Q: The target is a shikimate dehydrogenase substrate binding N-terminal domain-containing protein from Bacteria candidate phyla: MTRSRSNPDKLLFGILGSVPEASDVLASWNAYFRTHSIDASIDRYPCTEATIPERLSEMFHFDRRGYIVGLPLQKAIIRYLDRLDSSATEEGSVDTVLNDHGCLLGYFCNAHAAARRRIWLNAD

The starting design is an 88-residue minibinder: SELEKLIREGKISNHEFYFRNAQIAKDEFEKNGLSYEDLVEFKKKFKKLIEEVAGEGFPYSPVPIEILLAISNRLKKLLKKFIEEKKQ

Co-folded model of the target and the binder:
Amino acid sequence: MTRSRSNPDKLLFGILGSVPEASDVLASWNAYFRTHSIDASIDRYPCTEATIPERLSEMFHFDRRGYIVGLPLQKAIIRYLDRLDSSATEEGSVDTVLNDHGCLLGYFCNAHAAARRRIWLNAD
Amino acid sequence: SELEKLIREGKISNHEFYFRNAQIAKDEFEKNGLSYEDLVEFKKKFKKLIEEVAGEGFPYSPVPIEILLAISNRLKKLLKKFIEEKKQ
């Protein structure tokens, strides 16, 4: 039995700003974590273009592994990231962030959960 | 510098200061053709330097402006030295 939010080894994810069907997205990810016995959770974090730097600093402070990036922020966030995957470079947009040991990587997954699972969890 | 001017004028947060410095490093890495593995290595040194100068909570926890300026100056030196060593 684990209490996912109090475990320091727990993987933490977030949704920045507004995404379609955010409650369903949260529920689907948290169900995936539970079903696959992954000690992780995903939550919503309010965010505007002006507060992107603060939300990214929180990734370091709280050791958050990844973010889903709401559409209005997907271009503005790019300048804060360390590296863009070719998916994001080709699209000019980032909807997914990975915190790889302090290096922030940007991807464009087109909201596909399977792509995010591969990036965040190495799950095929 | 422009970053120091913005800090002194209170126009950017410590979060923005951190990411502005990170962007300078990223731009220099792209300019010099350094690898992602080099960037990961540099980010570890960058984090250690930040912790030595500003403490463990930066940029989440604010620090006095004198500490921000010291960070900026020392990071410029660290970046220059790191790039020179990788280009040998």
């Amino acid at each position: 039995m684990t209490r996912s939010r109090s475990n320091p080894d727990k993987l933490l994810f977030g949704i920045l700003g507004s995404v379609p069907e955010a409650s369903d997205v949260l529920a689907s990810w948290n169900a995936y974590f539970r079903t696959h016995s992954i000690d992780a959770s995903i939550d919503r974090y309010p965010c505007t273009e002006a507060t992107i730097p603060e939300r990214l600093s929180e990734m370091f402070h709280f050791d958050r592994r990844g973010y889903i990036v709401g559409l209005p922020l997907q271009k503005a966030i790019i300048r804060y990231l360390d590296r863009l995957d070719s998916s994001a470079t080709e699209e000019g947009s980032v909807d997914t962030v990975l915190n790889d040991h302090g290096c922030l990587l940007g991807y464009f997954c087109n909201a596909h959960a399977a792509a995010r699972r591969r990036i965040w969890l190495n799950a095929d | 510098s422009e970053l120091e001017k913005l800090i002194r004028e209170g126009k950017i947060s410590n979060h923005e200061f951190y990411f502005r410095n990170a962007q300078i490093a990223k731009d220099e890495f792209e300019k010099n053709g350094l690898s992602y593995e080099d960037l990961v290595e540099f980010k570890k040194k960058f984090k250690k330097l930040i912790e030595e100068v500003a403490g463990e909570g930066f940029p989440y926890s604010p620090v006095p402006i004198e500490i921000l300026l010291a960070i900026s100056n020392r990071l410029k030196k660290l970046l220059k030295k790191f790039i020179e060593e990788k280009k040998q």

Where do they meet?

A: The binder's second helix lies against target P53, E54, L56, S57, F60 and Y80. Its third reaches target D82, R83 and the stretch from D100 to L105, while a loop approaches E58 and H61. All structures and effects here are computed, from predicted complexes assessed at the interface, rather than measured.

Q: What does E56G do in the binder's loop?

A: It is predicted to bind better and becomes the incumbent. E56 has no lasting target contact, and glycine only grazes target T2 and R3. Contacts explain little here, though glycine's flexibility may help the loop settle.

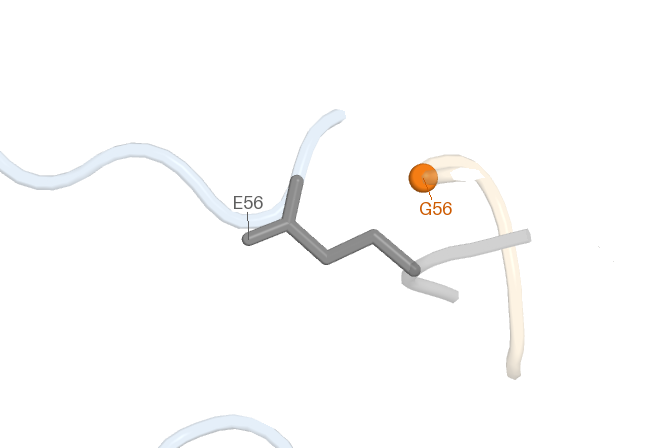
E56G is shown with the old binder overlaid on the new pose, old side chain gray and new orange; target residues, blue in close-ups, are too distant to appear. The close-ups each come from a single predicted structure, whose polar contacts are dashed; a bond that most other predictions lack is treated as absent in the text.

Q: And K43L, in the third helix?

A: Predicted binding is sharply reduced, so the incumbent stays. K43 forms a salt bridge with target D82 and touches F60 and G102. Leucine cannot supply that charge, a plausible reason why the variant has no reliable placement.

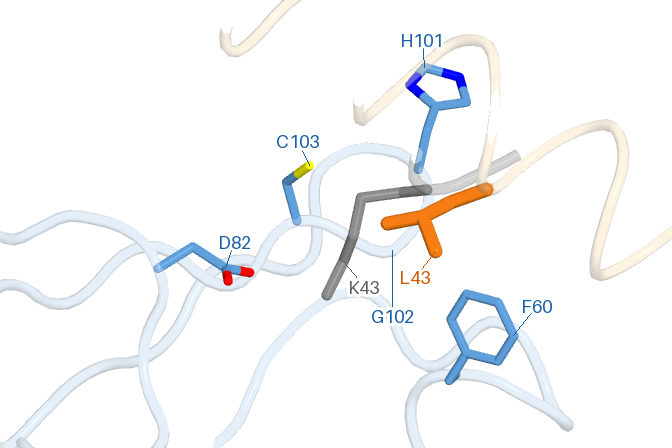
K43L is shown with target F60, D82, G102 and C103.

Q: How does E16M fare in the second helix?

A: It strongly outperforms in silico and is carried forward. Glutamate touches target P53 and hydrogen-bonds to Y80; methionine keeps only the P53 contact. An uncharged, greasy side chain probably suits the proline ring better.

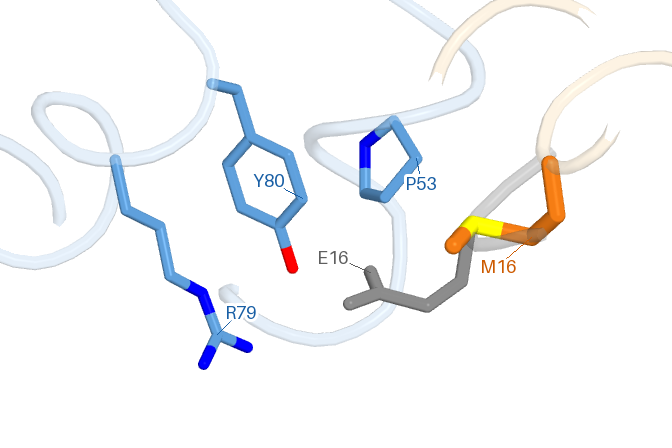
E16M is shown with target P53, R79 and Y80.

Q: What about its neighbor, with H15L?

A: The predicted effect is strongly negative. Histidine rests against target E54 and S57 and hydrogen-bonds to S57. Leucine shifts toward E58 and bonds to S57 only through the backbone, suggesting that this spot favors a polar side chain.

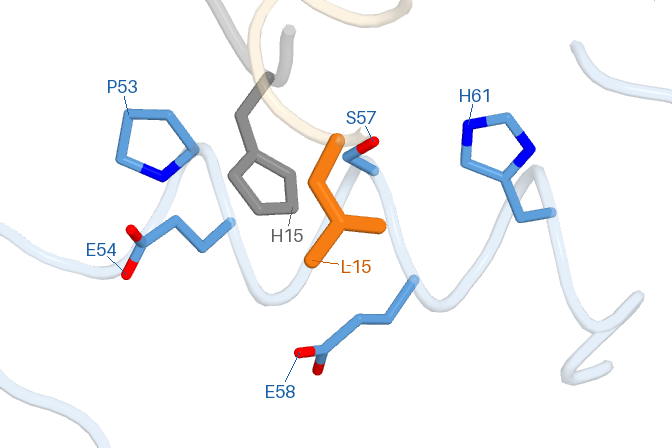
H15L is shown with target E54, S57 and E58.

Q: What happens with L39E in the third helix?

A: It is predicted to destabilize the complex greatly. Glutamate retains leucine's contact with target C103 and adds a salt bridge to R83, but sits near negatively charged D82. Binder E30 also loses its bridge to R83, so the new pairing may not offset the repulsion.

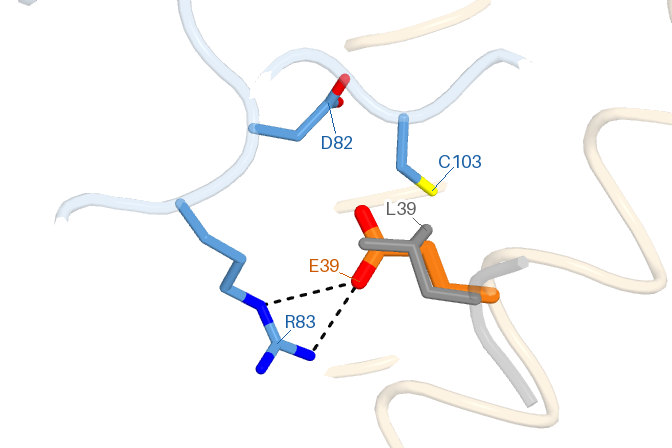
L39E is shown with target D82, R83 and C103.

Q: And L39D together with V40F?

A: The pair badly underperforms in silico. Both original residues touch target C103, and the variant cannot be positioned with confidence. Charge near D82 or added bulk could be responsible, but neither mutation is isolated.

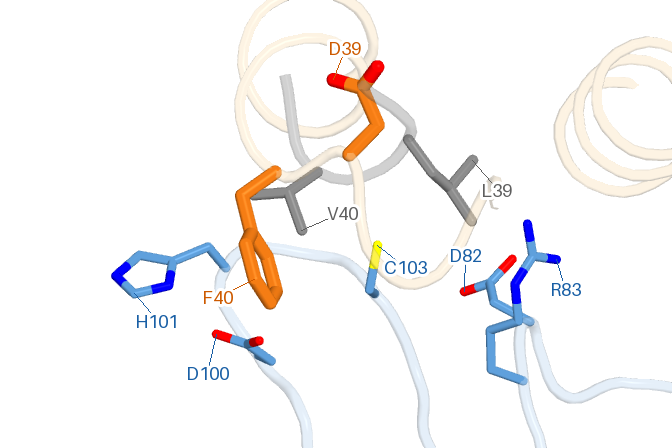
L39D and V40F are overlaid on the earlier design's pose, with target D82, R83 and C103.

Q: What does L39I give?

A: It is predicted to bind far worse. Leucine's contact with target C103 dwindles to isoleucine's faint brush with C103 and R83. Since isoleucine is equally hydrophobic but branches nearer the backbone, shape seems to matter too.

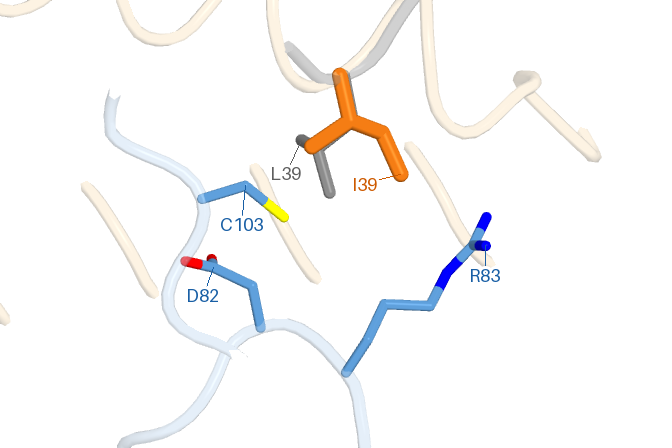
L39I is shown with target D82, R83 and C103.

Q: How about K47H in the third helix with Y60F in the loop?

A: Predicted binding is improved, making this the incumbent. Binder position 47 gives up target H61 and a salt bridge to D63, keeps target F60 and gains M1. Binder position 60 loses its hydrogen bond to target E58 and trades M1 and F62 for S57 and H61. The pose shifts, bringing binder M16 against Y80 and F19 against target F60. Neither mutation can be credited alone.

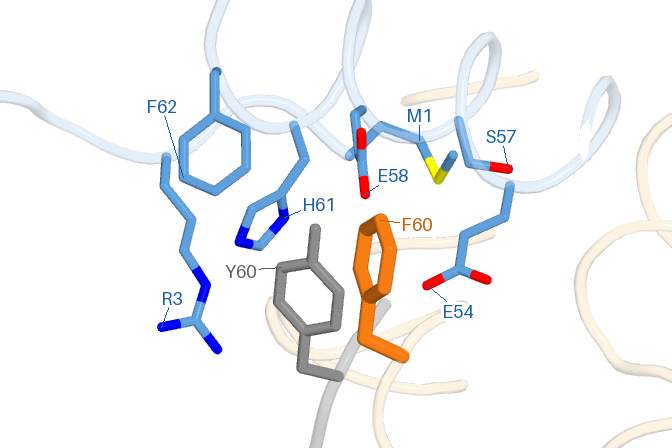
Y60F is shown with target M1, S57, E58, H61 and F62.

Q: What does M16L change?

A: Predicted binding is essentially unchanged, and methionine stays. Leucine keeps target P53 but loses Y80, which suggests that nonpolar contact with the proline is the main job here.

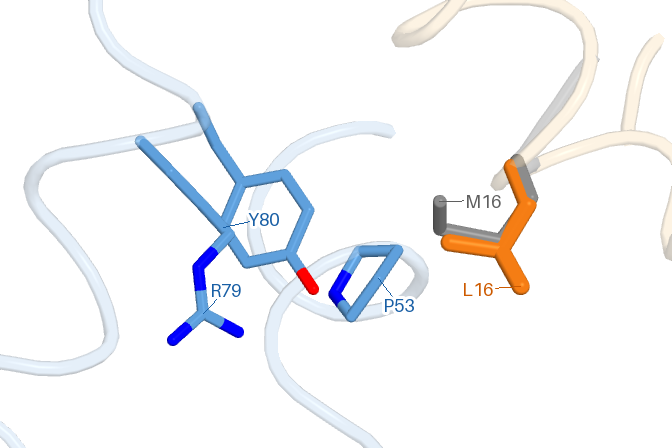
M16L is shown with target P53, R79 and Y80.

Q: And F19L, along the same helix?

A: It has a large negative predicted effect. Phenylalanine spans target P53, L56, F60 and Y80, whereas leucine no longer reaches F60. This hydrophobic patch appears to need the larger aromatic ring.

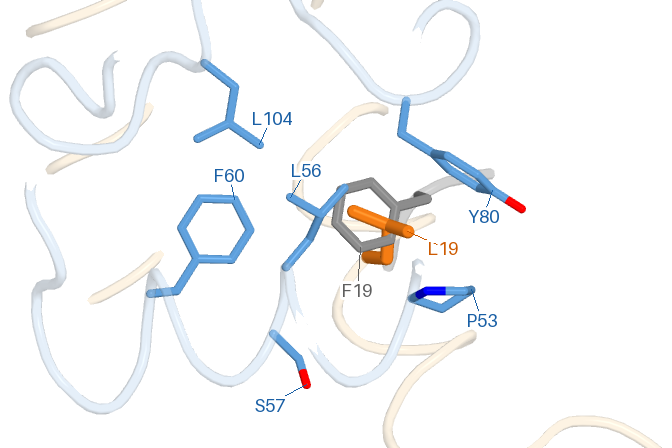
F19L is shown with target P53, L56, F60 and Y80.

Q: What comes of H15F with M16R?

A: This design is predicted to bind much worse. Phenylalanine keeps histidine's contacts with target P53, E54 and S57 but loses the S57 hydrogen bond. Arginine stays against P53 and hydrogen-bonds to Y80, bringing charge back to position 16. Either mutation could be costly.

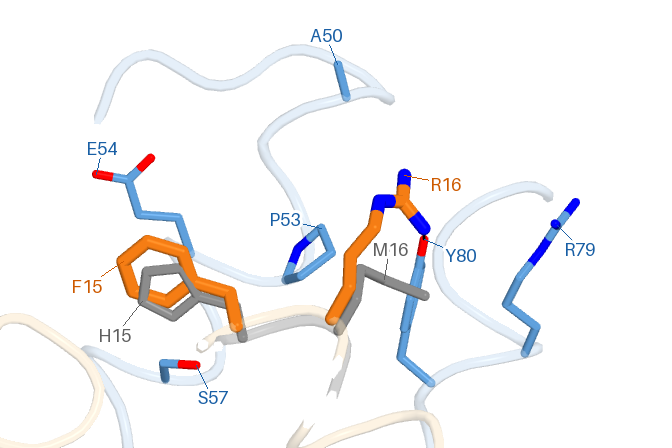
H15F and M16R are shown with target P53, E54, S57 and Y80.

Q: How does Y36L do in the third helix?

A: It performs about equally in silico, so the incumbent stands. Tyrosine touches target R83, C103 and L105 and hydrogen-bonds to D100; leucine retains only L105. New contacts from binder L34 and L39 to R83 may compensate.

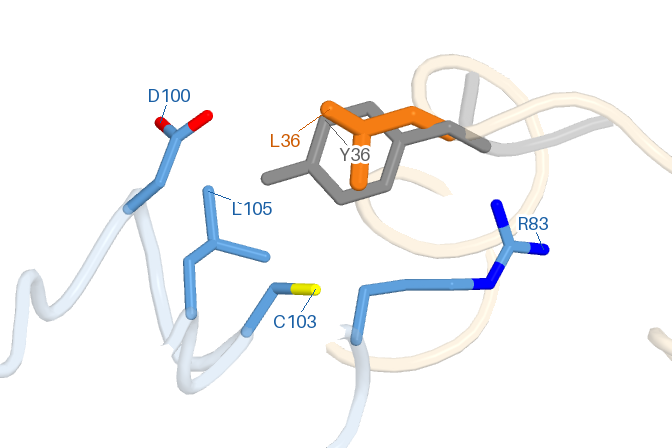
Y36L is shown with target R83, D100, C103 and L105.

Q: What about K43M?

A: Predicted binding is greatly reduced. Methionine only skims target G102, losing lysine's D82 salt bridge, its hydrogen bond to the G102 backbone and its C103 contact. Binder K26 pairs with D82 instead, apparently without making up the loss. As with leucine, the missing charged tip is the likely cause.

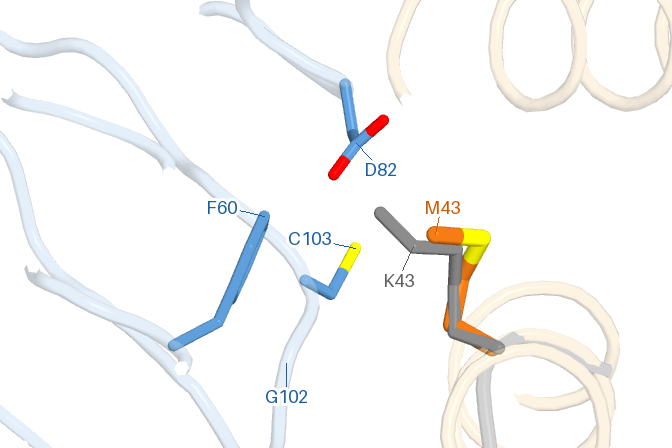
K43M is shown with target D82, G102 and C103.

Q: And F19S with K26T, both in the second helix?

A: Together they are predicted to destabilize the complex severely. Serine leaves the hydrophobic patch nearly bare, just brushing target P53 and Y80. Threonine stays against target D82, exchanging lysine's hydrogen bond to the L81 backbone for one to D82. F19L makes the lost ring a likely cause, though K26T may contribute.

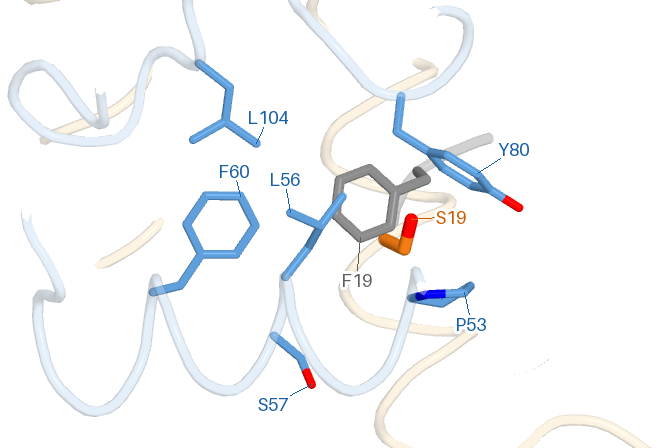
F19S is shown with target P53, L56, F60 and Y80.

Q: What follows from M16P with Y36F?

A: The design underperforms by a wide margin in silico, with no dependable pose. Proline replaces the methionine beside target P53 and Y80 and may distort the helix. Phenylalanine lacks the hydroxyl that bonds to target D100, though Y36L tolerates losing that bond. Proline is therefore the stronger suspect, without being isolated.

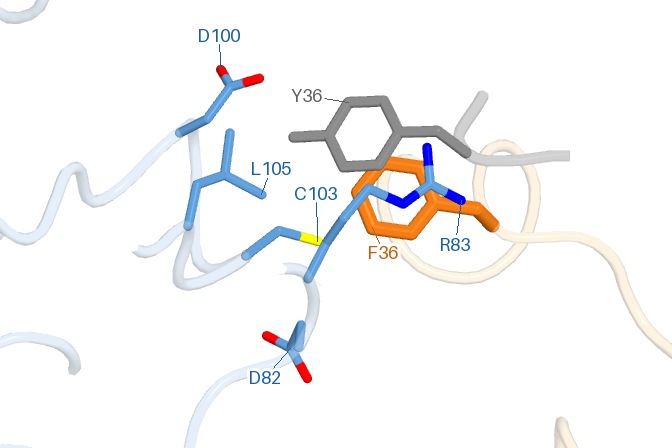
Y36F is shown with target R83, D100, C103 and L105.

Q: And R20K with H47K?

A: The predicted effect is negative. Neither residue at binder position 20 holds a target contact. Lysine at 47 loses target M1, regains H61 and the D63 salt bridge, and hydrogen-bonds to the target F60 backbone. Meanwhile, binder M16 loses Y80 and F19 loses target F60. Histidine may support better packing overall, although R20K cannot be excluded as the cause.

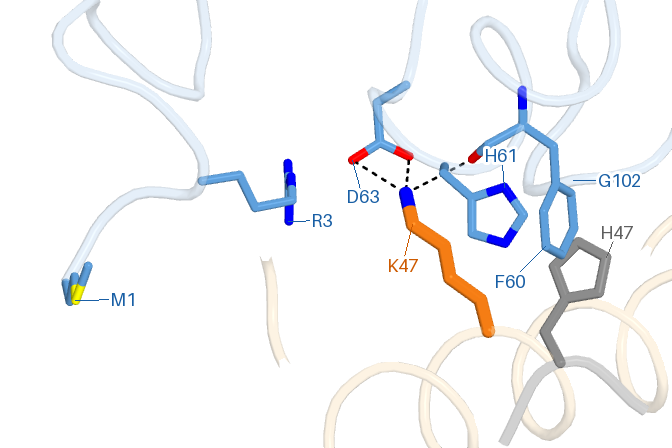
H47K is shown with target M1, F60, H61 and D63.

Q: Which design is best overall?

A: The one carrying E16M, K47H, E56G and Y60F. It is predicted to bind far better than the start, with a confidently modelled interface. Its sequence is: SELEKLIREGKISNHMFYFRNAQIAKDEFEKNGLSYEDLVEFKKKFHKLIEEVAGGGFPFSPVPIEILLAISNRLKKLLKKFIEEKKQ

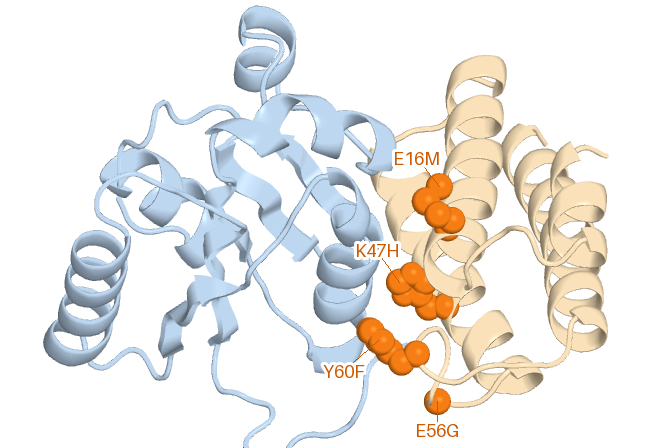
The final complex shows the target in pale blue, the binder in pale orange and side chains differing from the start as orange spheres.

Q: What does this target want from a binder?

A: On the binder's second helix, the predictions favor aromatic F19 across target P53, L56, F60 and Y80, a hydrogen-bonding H15 beside S57, and methionine or leucine at 16 against P53. On the third, they favor positively charged K43 between target D82 and G102, and leucine at 39 against C103. Position 36 accepts tyrosine or leucine. Glycine at 56 is favored, as are binder H47 and F60 in combination.

The predictions argue against shrinking F19, making position 15 or 43 nonpolar, putting glutamate or isoleucine at 39, and probably proline at 16. An added salt bridge does not ensure better predicted binding, especially beside a like charge or at the expense of hydrophobic packing.